User: The target is a Roadblock/LAMTOR2 domain-containing protein from a Euryarchaeota archaeon.

Target sequence: MADVPPVLSVRPQSLTRVSEILSGLRRLPGVDGAALARMDGVMVAQILNRTVDHRRVASVSAGLVQTSNMAAQEIGRREASHTIVATAEGDIVVRQVGEDFALAVILRPEANLGLVLLHIGRASEELRVVLGSAAP

Starting antibody Fv, numbered sequentially along each chain: VH: DVKLVESGGGLVKPGGSLKLSCAASGFTFSSYWMSWVRQTPEKRLEWVAIISSDGDEQYYSDSVKGRFTISRDNAKNTLYLQMSSLKSEDTAMYYCTRIGSFSTGKFGMDYWGQGTSVTVSS VL: DIQMTQSPASLSASVGETVTITCRASGNIDGFLAWYQQKQGKSPQLLVYNANNLADGVPSRFSGSGSGTQYSLKINSLQPEDFGSYYCQHYGVTSSTFGGGTKLEIK

Modelled complex:
């Protein structure tokens, strides 16, 4: 018996809207790429450099969200708002979108992290709306 | 074609109240963050308030915080500005603006209405 | 809060000239800046976003540039329809700040 697709399934017209939002994120000053993954580690959409292993980005992003939420809960907090992986080549911001998705945003070294975080928050809201309306 | 039409401006005495409306058409209103911006008689532009696409977040400039309330009705495609405790320095042309979405990738206030005039005078 | 200092406040120029308007932020805004054009009696219109991207329908004689705290709008080969006022704007998600404006007049 084939498994019923999860409620996390994303319809084709919602994938177009998600890809448009990721492209908008890439156009922000200091942003190099973006990806949206399901919390089970499956890629939904991406605008990433060709040298990046896209499957690996999806699974790592979901794992970072889960681990960050666990860390918050261990000290009596409800959830993490985001995770920042600081590197010499720029920061990576990962955050949960709704209950079921993880957003990763890849920054260049010159990015203004504070301003970009605010805009990522807004993009996450746009994604949440699109992904909520896509669930059958 | 995107259209924003403001209404509700007028003459009001200091301490009075006024409610502005902005009727939106030509786009999916519920997908966009919206804002009110005012232009003083000296032609300076001043941001007044910002509201998220679902209406759950509202932000105000310090000059109006506590006196003005931004709201929206997505079923009616309408943005509102409730103004209370009006002062003479609130005299301005009030513009409804659309904030560019990530779907369009055009950040900033990509569409402006024609404005509605508010005069606060004894 | 970020303050935006726009200069000059007014500018007279002839058709065909090249003009530059500048905007200085009180702190790093790193490209989160827009430019608006307001013709006499009309509402402002988006001209440039993200410091250097032209909005749809804006002629290529307009260009934006800058980084950090310093930004410029350049108008090459000024046309009669370019006269009016110009405003820069820093945008964060939860707040916004406009420059004081530049009135561009025909000489």
């Amino acid at each position: 018996m084939a498994d019923v697709p999860p409620v996390l399934s994303v319809r084709p017209q919602s994938l177009t809207r998600v890809s448009e939002i990721l492209s908008g994120l890439r156009r922000l000053p200091g942003v190099d790429g973006a990806a949206l993954a399901r919390m089970d580690g499956v890629m939904v959409a991406q605008i990433l450099n060709r040298t990046v292993d896209h499957r690996r980005v999806a699974s790592v992003s979901a794992g970072l969200v889960q681990t960050s939420n666990m860390a918050a809960q261990e000290i009596g907090r409800r959830e993490a708002s985001h995770t920042i992986v600081a590197t010499a080549e720029g920061d990576i911001v990962v955050r949960q979108v709704g209950e079921d998705f993880a957003l990763a945003v890849i920054l260049r070294p010159e990015a203004n992290l504070g301003l970009v975080l605010l805009h990522i928050g807004r993009a996450s809201e746009e994604l949440r709306v699109v992904l909520g309306s896509a669930a059958p | 074609d995107v259209k924003l039409v403001e209404s509700g401006g007028g003459l009001v005495k200091p301490g009075g109240s006024l409610k502005l409306s902005c009727a939106a058409s030509g786009f999916t209103f519920s997908s966009y963050w919206m804002s009110w911006v005012r232009q003083t008689p000296e032609k300076r532009l001043e941001w007044v308030a910002i509201i998220s696409s679902d209406g759950d977040e509202q932000y105000y400039s310090d000059s109006v915080k506590g006196r003005f309330t931004i709201s929206r009705d997505n079923a009616k495609n309408t943005l509102y500005l409730q103004m209370s405790s009006l002062k003479s320095e609130d005299t301005a042309m009030y513009y409804c603006t659309r904030i560019g979405s990530f779907s369009t990738g055009k950040f900033g206030m990509d569409y402006w209405g024609q404005g509605t005039s508010v005069t606060v005078s004894s | 809060d970020i303050q935006m200092t726009q200069s000059p406040a007014s500018l007279s120029a002839s058709v065909g000239e090249t003009v530059t308007i500048t905007c200085r932020a009180s702190g790093n805004i790193d490209g989160f800046l827009a430019w608006y054009q307001q013709k006499q009696g009309k509402s402002p219109q988006l001209l440039v976003y993200n410091a250097n991207n032209l909005a749809d329908g804006v002629p290529s004689r307009f260009s934006g540039s800058g980084s950090g705290t310093q930004y410029s709008l350049k108008i090459n080969s000024l046309q009669p329809e370019d006269f009016g006022s110009y405003y820069c704007q820093h945008y964060g998600v939860t707040s916004s700040t406009f420059g004081g404006g530049t009135k561009l007049e025909i000489k």

Expert: All structures and binding outcomes here are computed predictions, not measurements.

User: The first trial is VH p.Ser103Ala + VL p.Asn28His. The serine grazes target Arg17, Glu20, Ile21 and Glu126; the asparagine's backbone hydrogen-bonds to target Asn112. True or false: this variant would outperform the starting design.

Expert: True, it is predicted to, and becomes the incumbent. Alanine grazes the same residues except Arg17, and histidine keeps the backbone bond, so the contacts don't explain the gain.

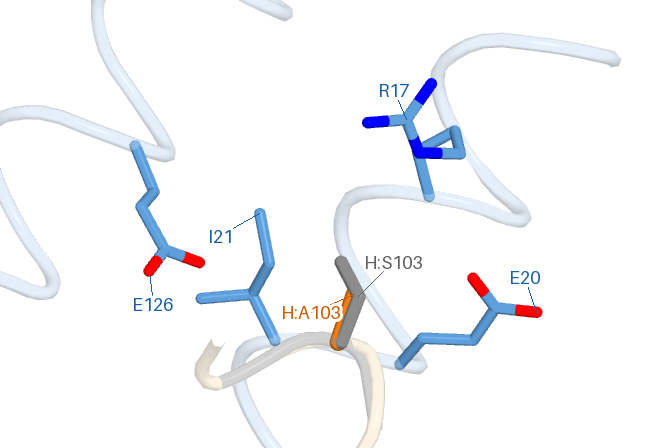
VH p.Ser103Ala, old side chain gray and new orange, with target Arg17, Glu20, Ile21 and Glu126 in blue. Dashes in these pictures mark polar contacts in a single prediction; only those that persist from model to model count as bonds in the text.

User: Say whether VH p.Ile99Thr hurts or helps. The isoleucine's backbone hydrogen-bonds to target Arg122.

Expert: It hurts predicted binding. Threonine only brushes Arg122, perhaps because the smaller, polar side chain lets the loop shift.

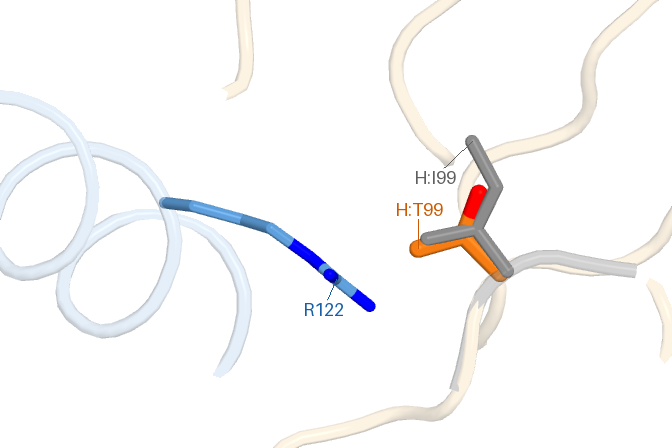
VH p.Ile99Thr beside target Arg122.

User: Consider VH p.Thr104Gln + VL p.Asn50Val + VL p.His90Tyr + VL p.Tyr91Asn. On the target, threonine skims Arg27, asparagine bonds to Arg27's backbone and contacts Pro29, histidine meets Leu115, and tyrosine grazes His119. Can this out-bind the incumbent?

Expert: No, it is predicted to fall far short. VH Gln104 has no stable contact, and VL Val50 and VL His28 lack the earlier hydrogen bonds. Valine's nonpolar side chain may contribute, though no replacement is isolated.

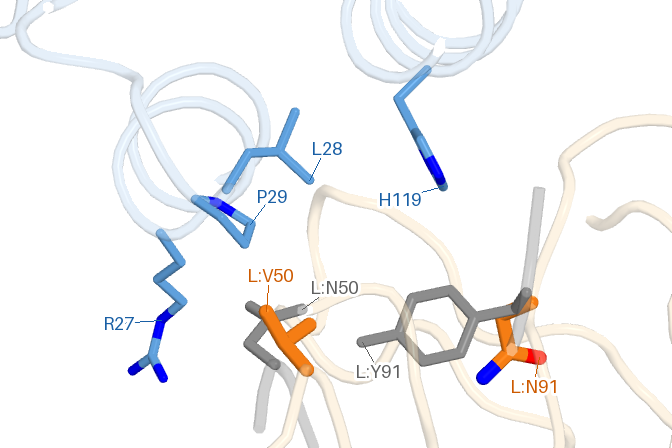
VL p.Asn50Val + VL p.Tyr91Asn with target Arg27, Leu28, Pro29 and His119.

User: Does VH p.Ala103Ser + VH p.Phe107Gly strengthen or weaken the complex? Alanine brushes target Glu20, Ile21 and Glu126; phenylalanine rests against target Gly24 and Leu28.

Expert: It weakens the modelled complex greatly, leaving no reliable placement. Glycine probably removes a hydrophobic support and loosens CDR-H3, though the serine's share is unknown.

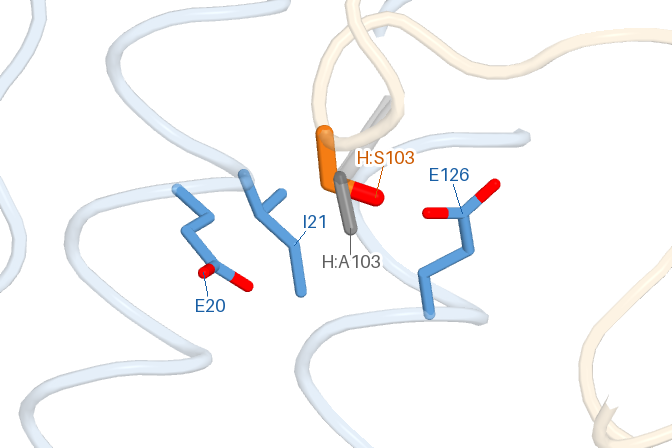
VH p.Ala103Ser overlaid on the incumbent's pose, near target Glu20, Ile21 and Glu126.

User: After VL p.Phe32Tyr, how well does the antibody bind? This CDR-L1 ring contacts target Pro29, Leu115, Val116 and His119.

Expert: About as well as before, by prediction, so the incumbent stays. Tyrosine trades target Val116 for Leu28 and hydrogen-bonds to Pro29's backbone. VH Ile99 loses its bond to target Arg122, possibly cancelling the benefit.

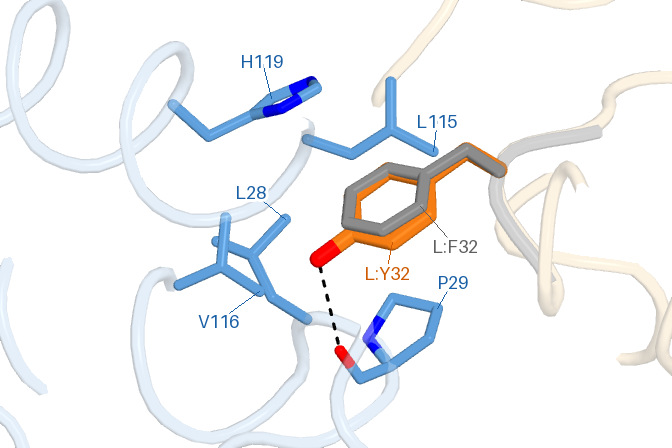
VL p.Phe32Tyr with target Leu28, Pro29, Leu115, Val116 and His119.

User: Next is VH p.Trp33Pro + VH p.Ser101Gly + VL p.Ile29Pro + VL p.Val93Leu. On the target, tryptophan lies against Arg122, serine skims Arg122 and Glu126, isoleucine grazes Leu115, and valine contacts Leu118, His119 and Arg122. True or false: this would outperform the incumbent.

Expert: False, it is expected to underperform badly, with no dependable binding geometry. The prolines and glycine may disturb several loops at once.

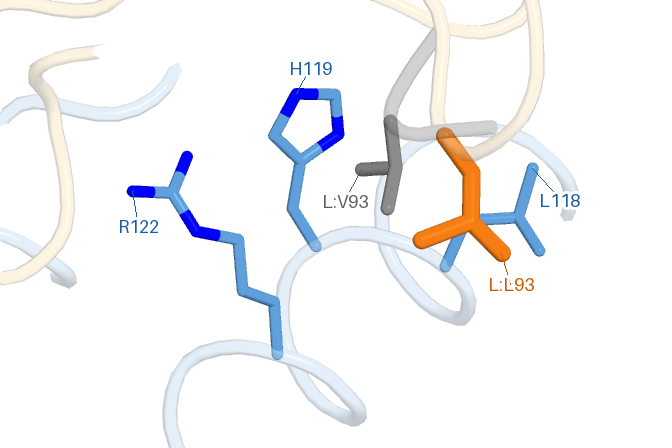
VL p.Val93Leu overlaid on the incumbent's pose, near target Leu118, His119 and Arg122.

User: Say whether VH p.Gly100Leu + VH p.Phe102Tyr hurts or helps. Their backbones bond to target Arg122 and Glu126, respectively. The phenylalanine nestles among target helix residues Ile21, Gly24, Leu25, His119, Arg122, Ala123 and Glu126, plus loop residue Leu28.

Expert: It hurts predicted binding severely, and the pose becomes uncertain. Added bulk at either position could crowd this snug site.

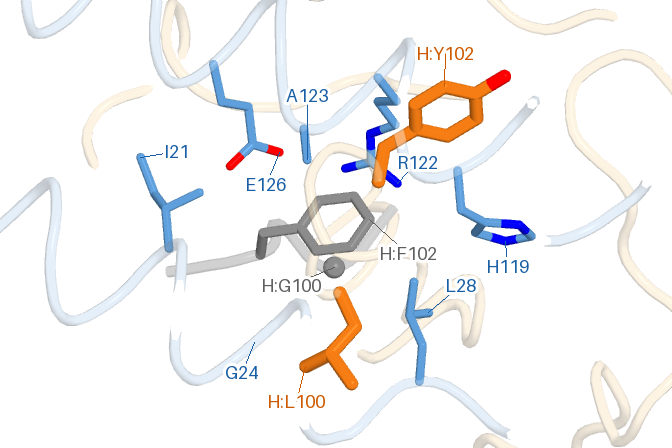
VH p.Gly100Leu + VH p.Phe102Tyr overlaid on the incumbent's pose, near target Ile21, His119, Arg122 and Glu126.

User: Can VL p.Phe32Ile, replacing the ring against target Pro29, Leu115, Val116 and His119, out-bind the incumbent?

Expert: No, it falls far short in the prediction, without a convincing pose. Since tyrosine is tolerated, this patch seems to need a flat aromatic face beyond mere hydrophobicity.

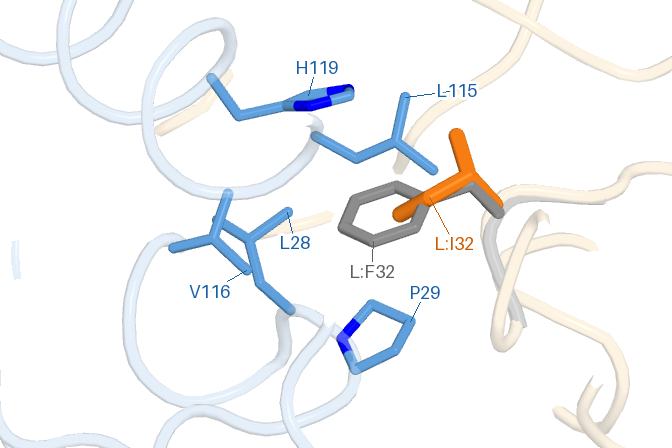
VL p.Phe32Ile overlaid on the incumbent's pose, near target Pro29, Leu115, Val116 and His119.

User: Does VH p.Phe102Asn strengthen or weaken the complex? It replaces the ring in the pocket around target Ile21, Leu25 and Ala123.

Expert: It sharply weakens predicted binding, and no clear docking emerges. A small polar amide probably cannot replace the ring's hydrophobic burial.

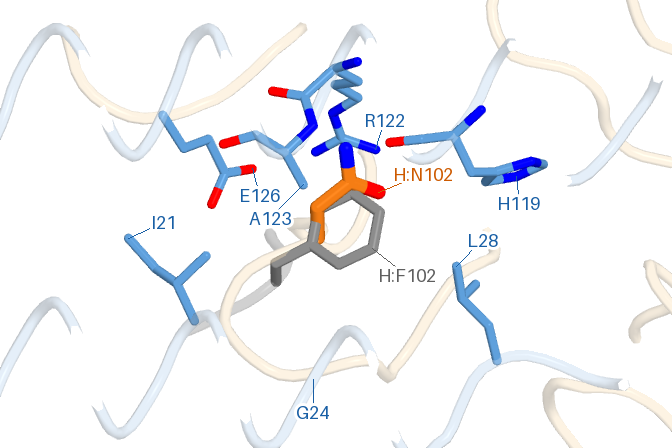
VH p.Phe102Asn overlaid on the incumbent's pose, near target Ile21, Gly24, Arg122 and Ala123.

User: Take VH p.Ser52Thr + VH p.Ala103Ser + VL p.His28Asn + VL p.Val93Gly. Serine has no lasting contact. On the target, alanine brushes Glu20, Ile21 and Glu126, histidine bonds to Asn112, and valine meets Leu118, His119 and Arg122. How well does this bind?

Expert: Much less well, by prediction. VH Thr52 still lacks contact, and VH Ser103 gains a backbone bond to target Glu126, but VL Gly93 merely skims target Leu115 and Leu118. Bonds to target Asn112 and Arg122 vanish, as does VH Asp54's salt bridge to target Arg128. These losses likely outweigh the gain.

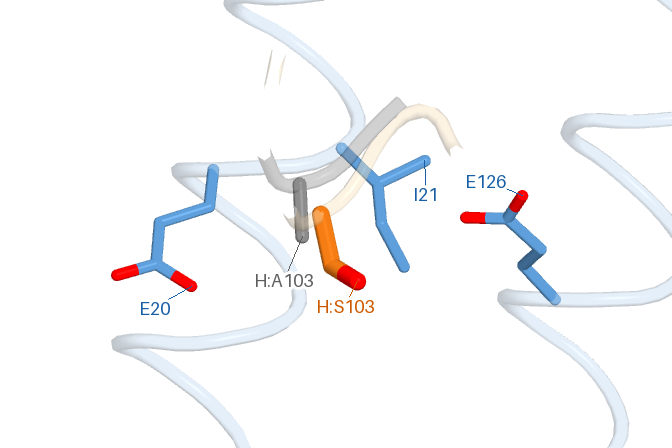
VH p.Ala103Ser with target Glu20, Ile21 and Glu126.

User: True or false: VH p.Ser31Tyr would outperform the incumbent. This CDR-H1 serine just reaches target Arg17.

Expert: True, predicted binding improves, making this the incumbent. Tyrosine lies against target Arg17 and Val129, and VH Ala103 also settles onto that arginine. The ring plausibly covers surface beyond serine's reach.

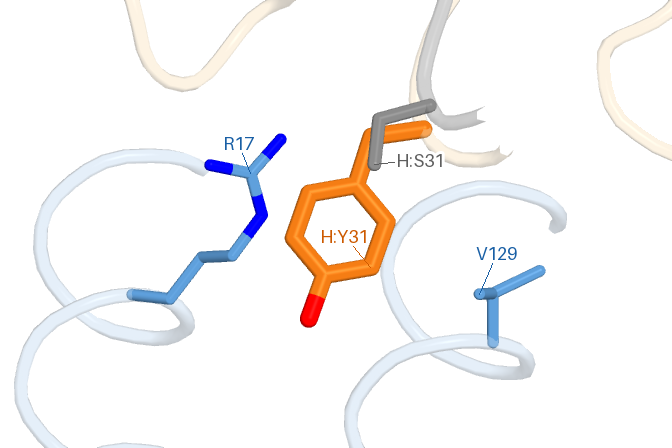
VH p.Ser31Tyr with target Arg17 and Val129.

User: Say whether VH p.Ser53Ile + VH p.Asp54Thr + VL p.Phe32Tyr + VL p.Tyr49Gln hurts or helps. On the target, serine hydrogen-bonds to Glu125, aspartate sits near Glu125 while pairing with Arg128, phenylalanine covers the Pro29 patch, and the framework tyrosine bonds to Arg27.

Expert: It helps predicted binding, and all four replacements enter the incumbent. VH Ile53 and VH Thr54 hydrogen-bond to target Glu125, with isoleucine also pressing against it and Glu126. VL Tyr32 bonds to target Pro29's backbone, while VL Gln49 loses contact. VH Ser101 and VL Tyr91 gain bonds to target Glu126 and His119, respectively. Relieving charge repulsion in CDR-H2 may matter, since VL p.Phe32Tyr alone ties, but that remains an inference.

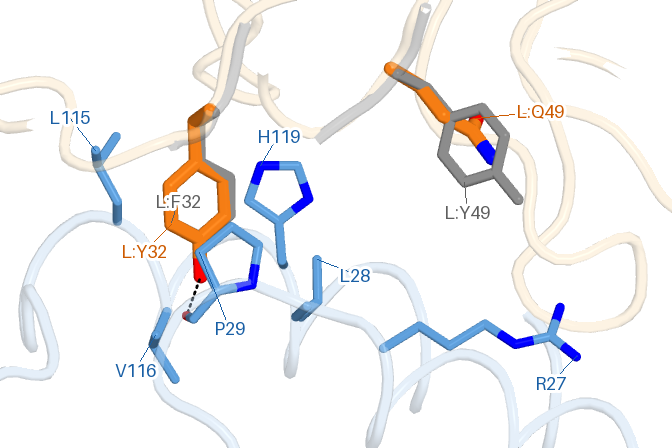
VL p.Phe32Tyr + VL p.Tyr49Gln with target Arg27, Pro29, Leu115 and His119.

User: Can VH p.Tyr31Phe + VH p.Phe102Ser out-bind the incumbent? Tyrosine contacts target Arg17 and Val129; phenylalanine fills the pocket between the helices.

Expert: No, its computed binding falls far short. VH Phe31 loses target Val129. VH Ser102 bonds to target Glu126 but packs only against Ala123. New hydrogen bonds to target Arg27 and Glu125 apparently cannot compensate for an emptied pocket.

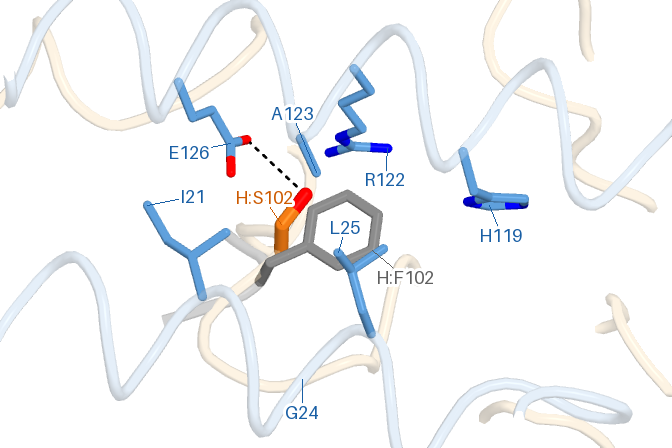
VH p.Phe102Ser with target Ile21, Leu25, Ala123 and Glu126.

User: Does VH p.Thr104Ser strengthen or weaken the complex? The threonine has no persistent target contact.

Expert: Neither, by prediction, so the incumbent stands. Serine makes none either, suggesting the methyl group is dispensable.

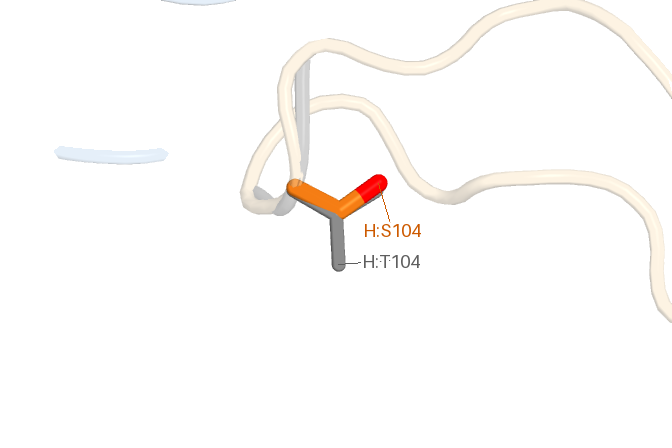
VH p.Thr104Ser, with no target residue near enough to draw.

User: Now take VH p.Ile53Ser + VH p.Phe102Tyr + VL p.Gly31Asn + VL p.Val93Leu. On the target, isoleucine contacts Glu125 and Glu126, phenylalanine occupies the pocket, glycine grazes Pro29, and valine meets Leu118 and His119. How well does this bind?

Expert: It is expected to bind far less well. VH Tyr102 bonds to target His119 but loses Leu25, VH Ser53 gives up packing, and VL His28 loses its bond to target Asn112. Both VL replacements add contact. The pocket may accommodate a hydroxyl poorly, though the causes cannot be separated.

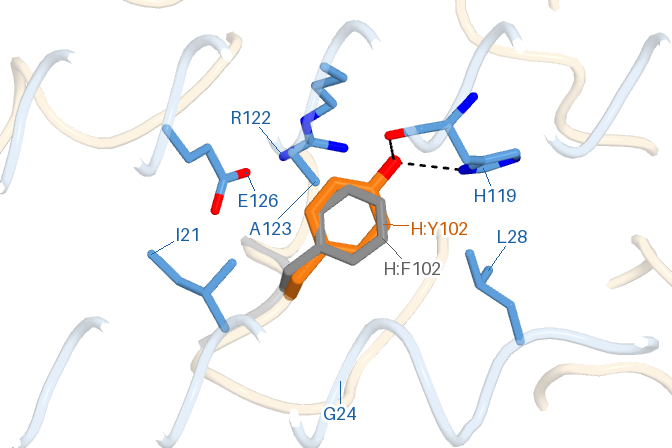
VH p.Phe102Tyr with target Ile21, His119, Arg122 and Glu126.

User: Consider VH p.Phe102Pro + VH p.Phe107Val + VL p.Tyr91Val + VL p.Gly92Asn. On the target, the first ring fills the pocket, the second covers Gly24, Arg27 and Leu28, tyrosine holds His119, and glycine skims Leu115, Leu118 and His119. True or false: this would outperform the incumbent.

Expert: False, it is predicted to do far worse, with no trustworthy pose. Removing these aromatic rings together probably dismantles the interface's core.

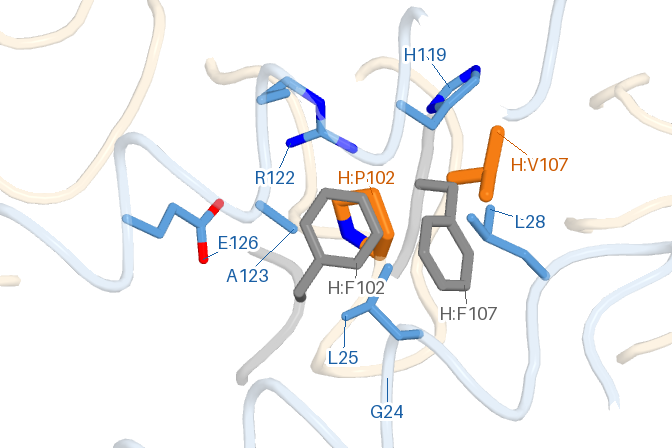
VH p.Phe102Pro + VH p.Phe107Val overlaid on the incumbent's pose, near target Gly24, Leu25, Leu28 and His119.

User: Say whether VH p.Phe102Val hurts or helps. The ring's pocket contacts extend to target Leu28 and His119.

Expert: It hurts modelled binding. Valine retains much of the pocket but misses those two residues, and VH Ser101 loses its bonds to target Arg17 and Glu126. Despite extra contacts from VH Ala103, a smaller hydrophobe seems only a partial substitute.

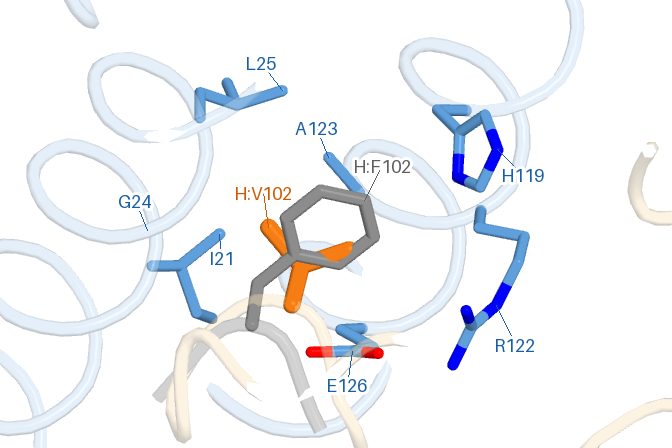
VH p.Phe102Val with target Ile21, Leu25, His119 and Ala123.

User: Which design is best overall?

Expert: The incumbent from the twelfth trial, predicted to bind far better than the start, with a confidently modelled interface. It carries VH p.Ser31Tyr + VH p.Ser53Ile + VH p.Asp54Thr + VH p.Ser103Ala + VL p.Asn28His + VL p.Phe32Tyr + VL p.Tyr49Gln.

Its sequence: VH: DVKLVESGGGLVKPGGSLKLSCAASGFTFSYYWMSWVRQTPEKRLEWVAIISITGDEQYYSDSVKGRFTISRDNAKNTLYLQMSSLKSEDTAMYYCTRIGSFATGKFGMDYWGQGTSVTVSS VL: DIQMTQSPASLSASVGETVTITCRASGHIDGYLAWYQQKQGKSPQLLVQNANNLADGVPSRFSGSGSGTQYSLKINSLQPEDFGSYYCQHYGVTSSTFGGGTKLEIK

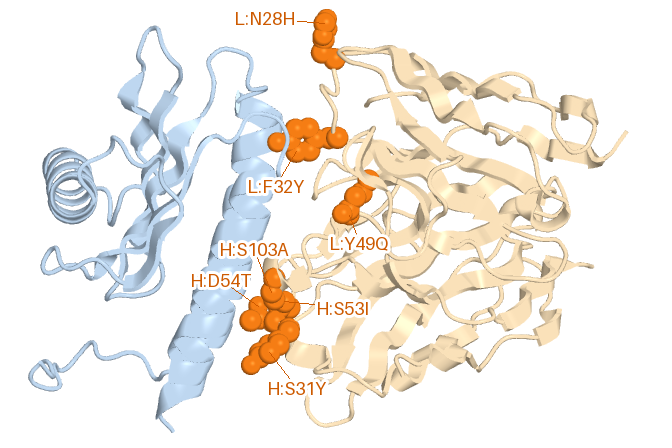
The final complex, target pale blue and binder pale orange, with changed side chains as orange spheres.

User: What does this target want from a binder?

Expert: The predictions favor phenylalanine at VH 102 between the target's helices, an aromatic ring at VL 32 over target Pro29 and Leu115, and tyrosine at VH 31 against target Arg17 and Val129. They also prefer isoleucine to threonine at VH 99.

Less certainly, because the evidence comes from combined replacements, they favor hydrophobic support from VH Phe107 and VL Val93, glycine at VH 100, and uncharged VH Ile53 and VH Thr54 beside target Glu125. They argue against smaller or more polar residues at VH 102, stripping the central aromatic rings, and probably introducing prolines or glycines into the contact loops.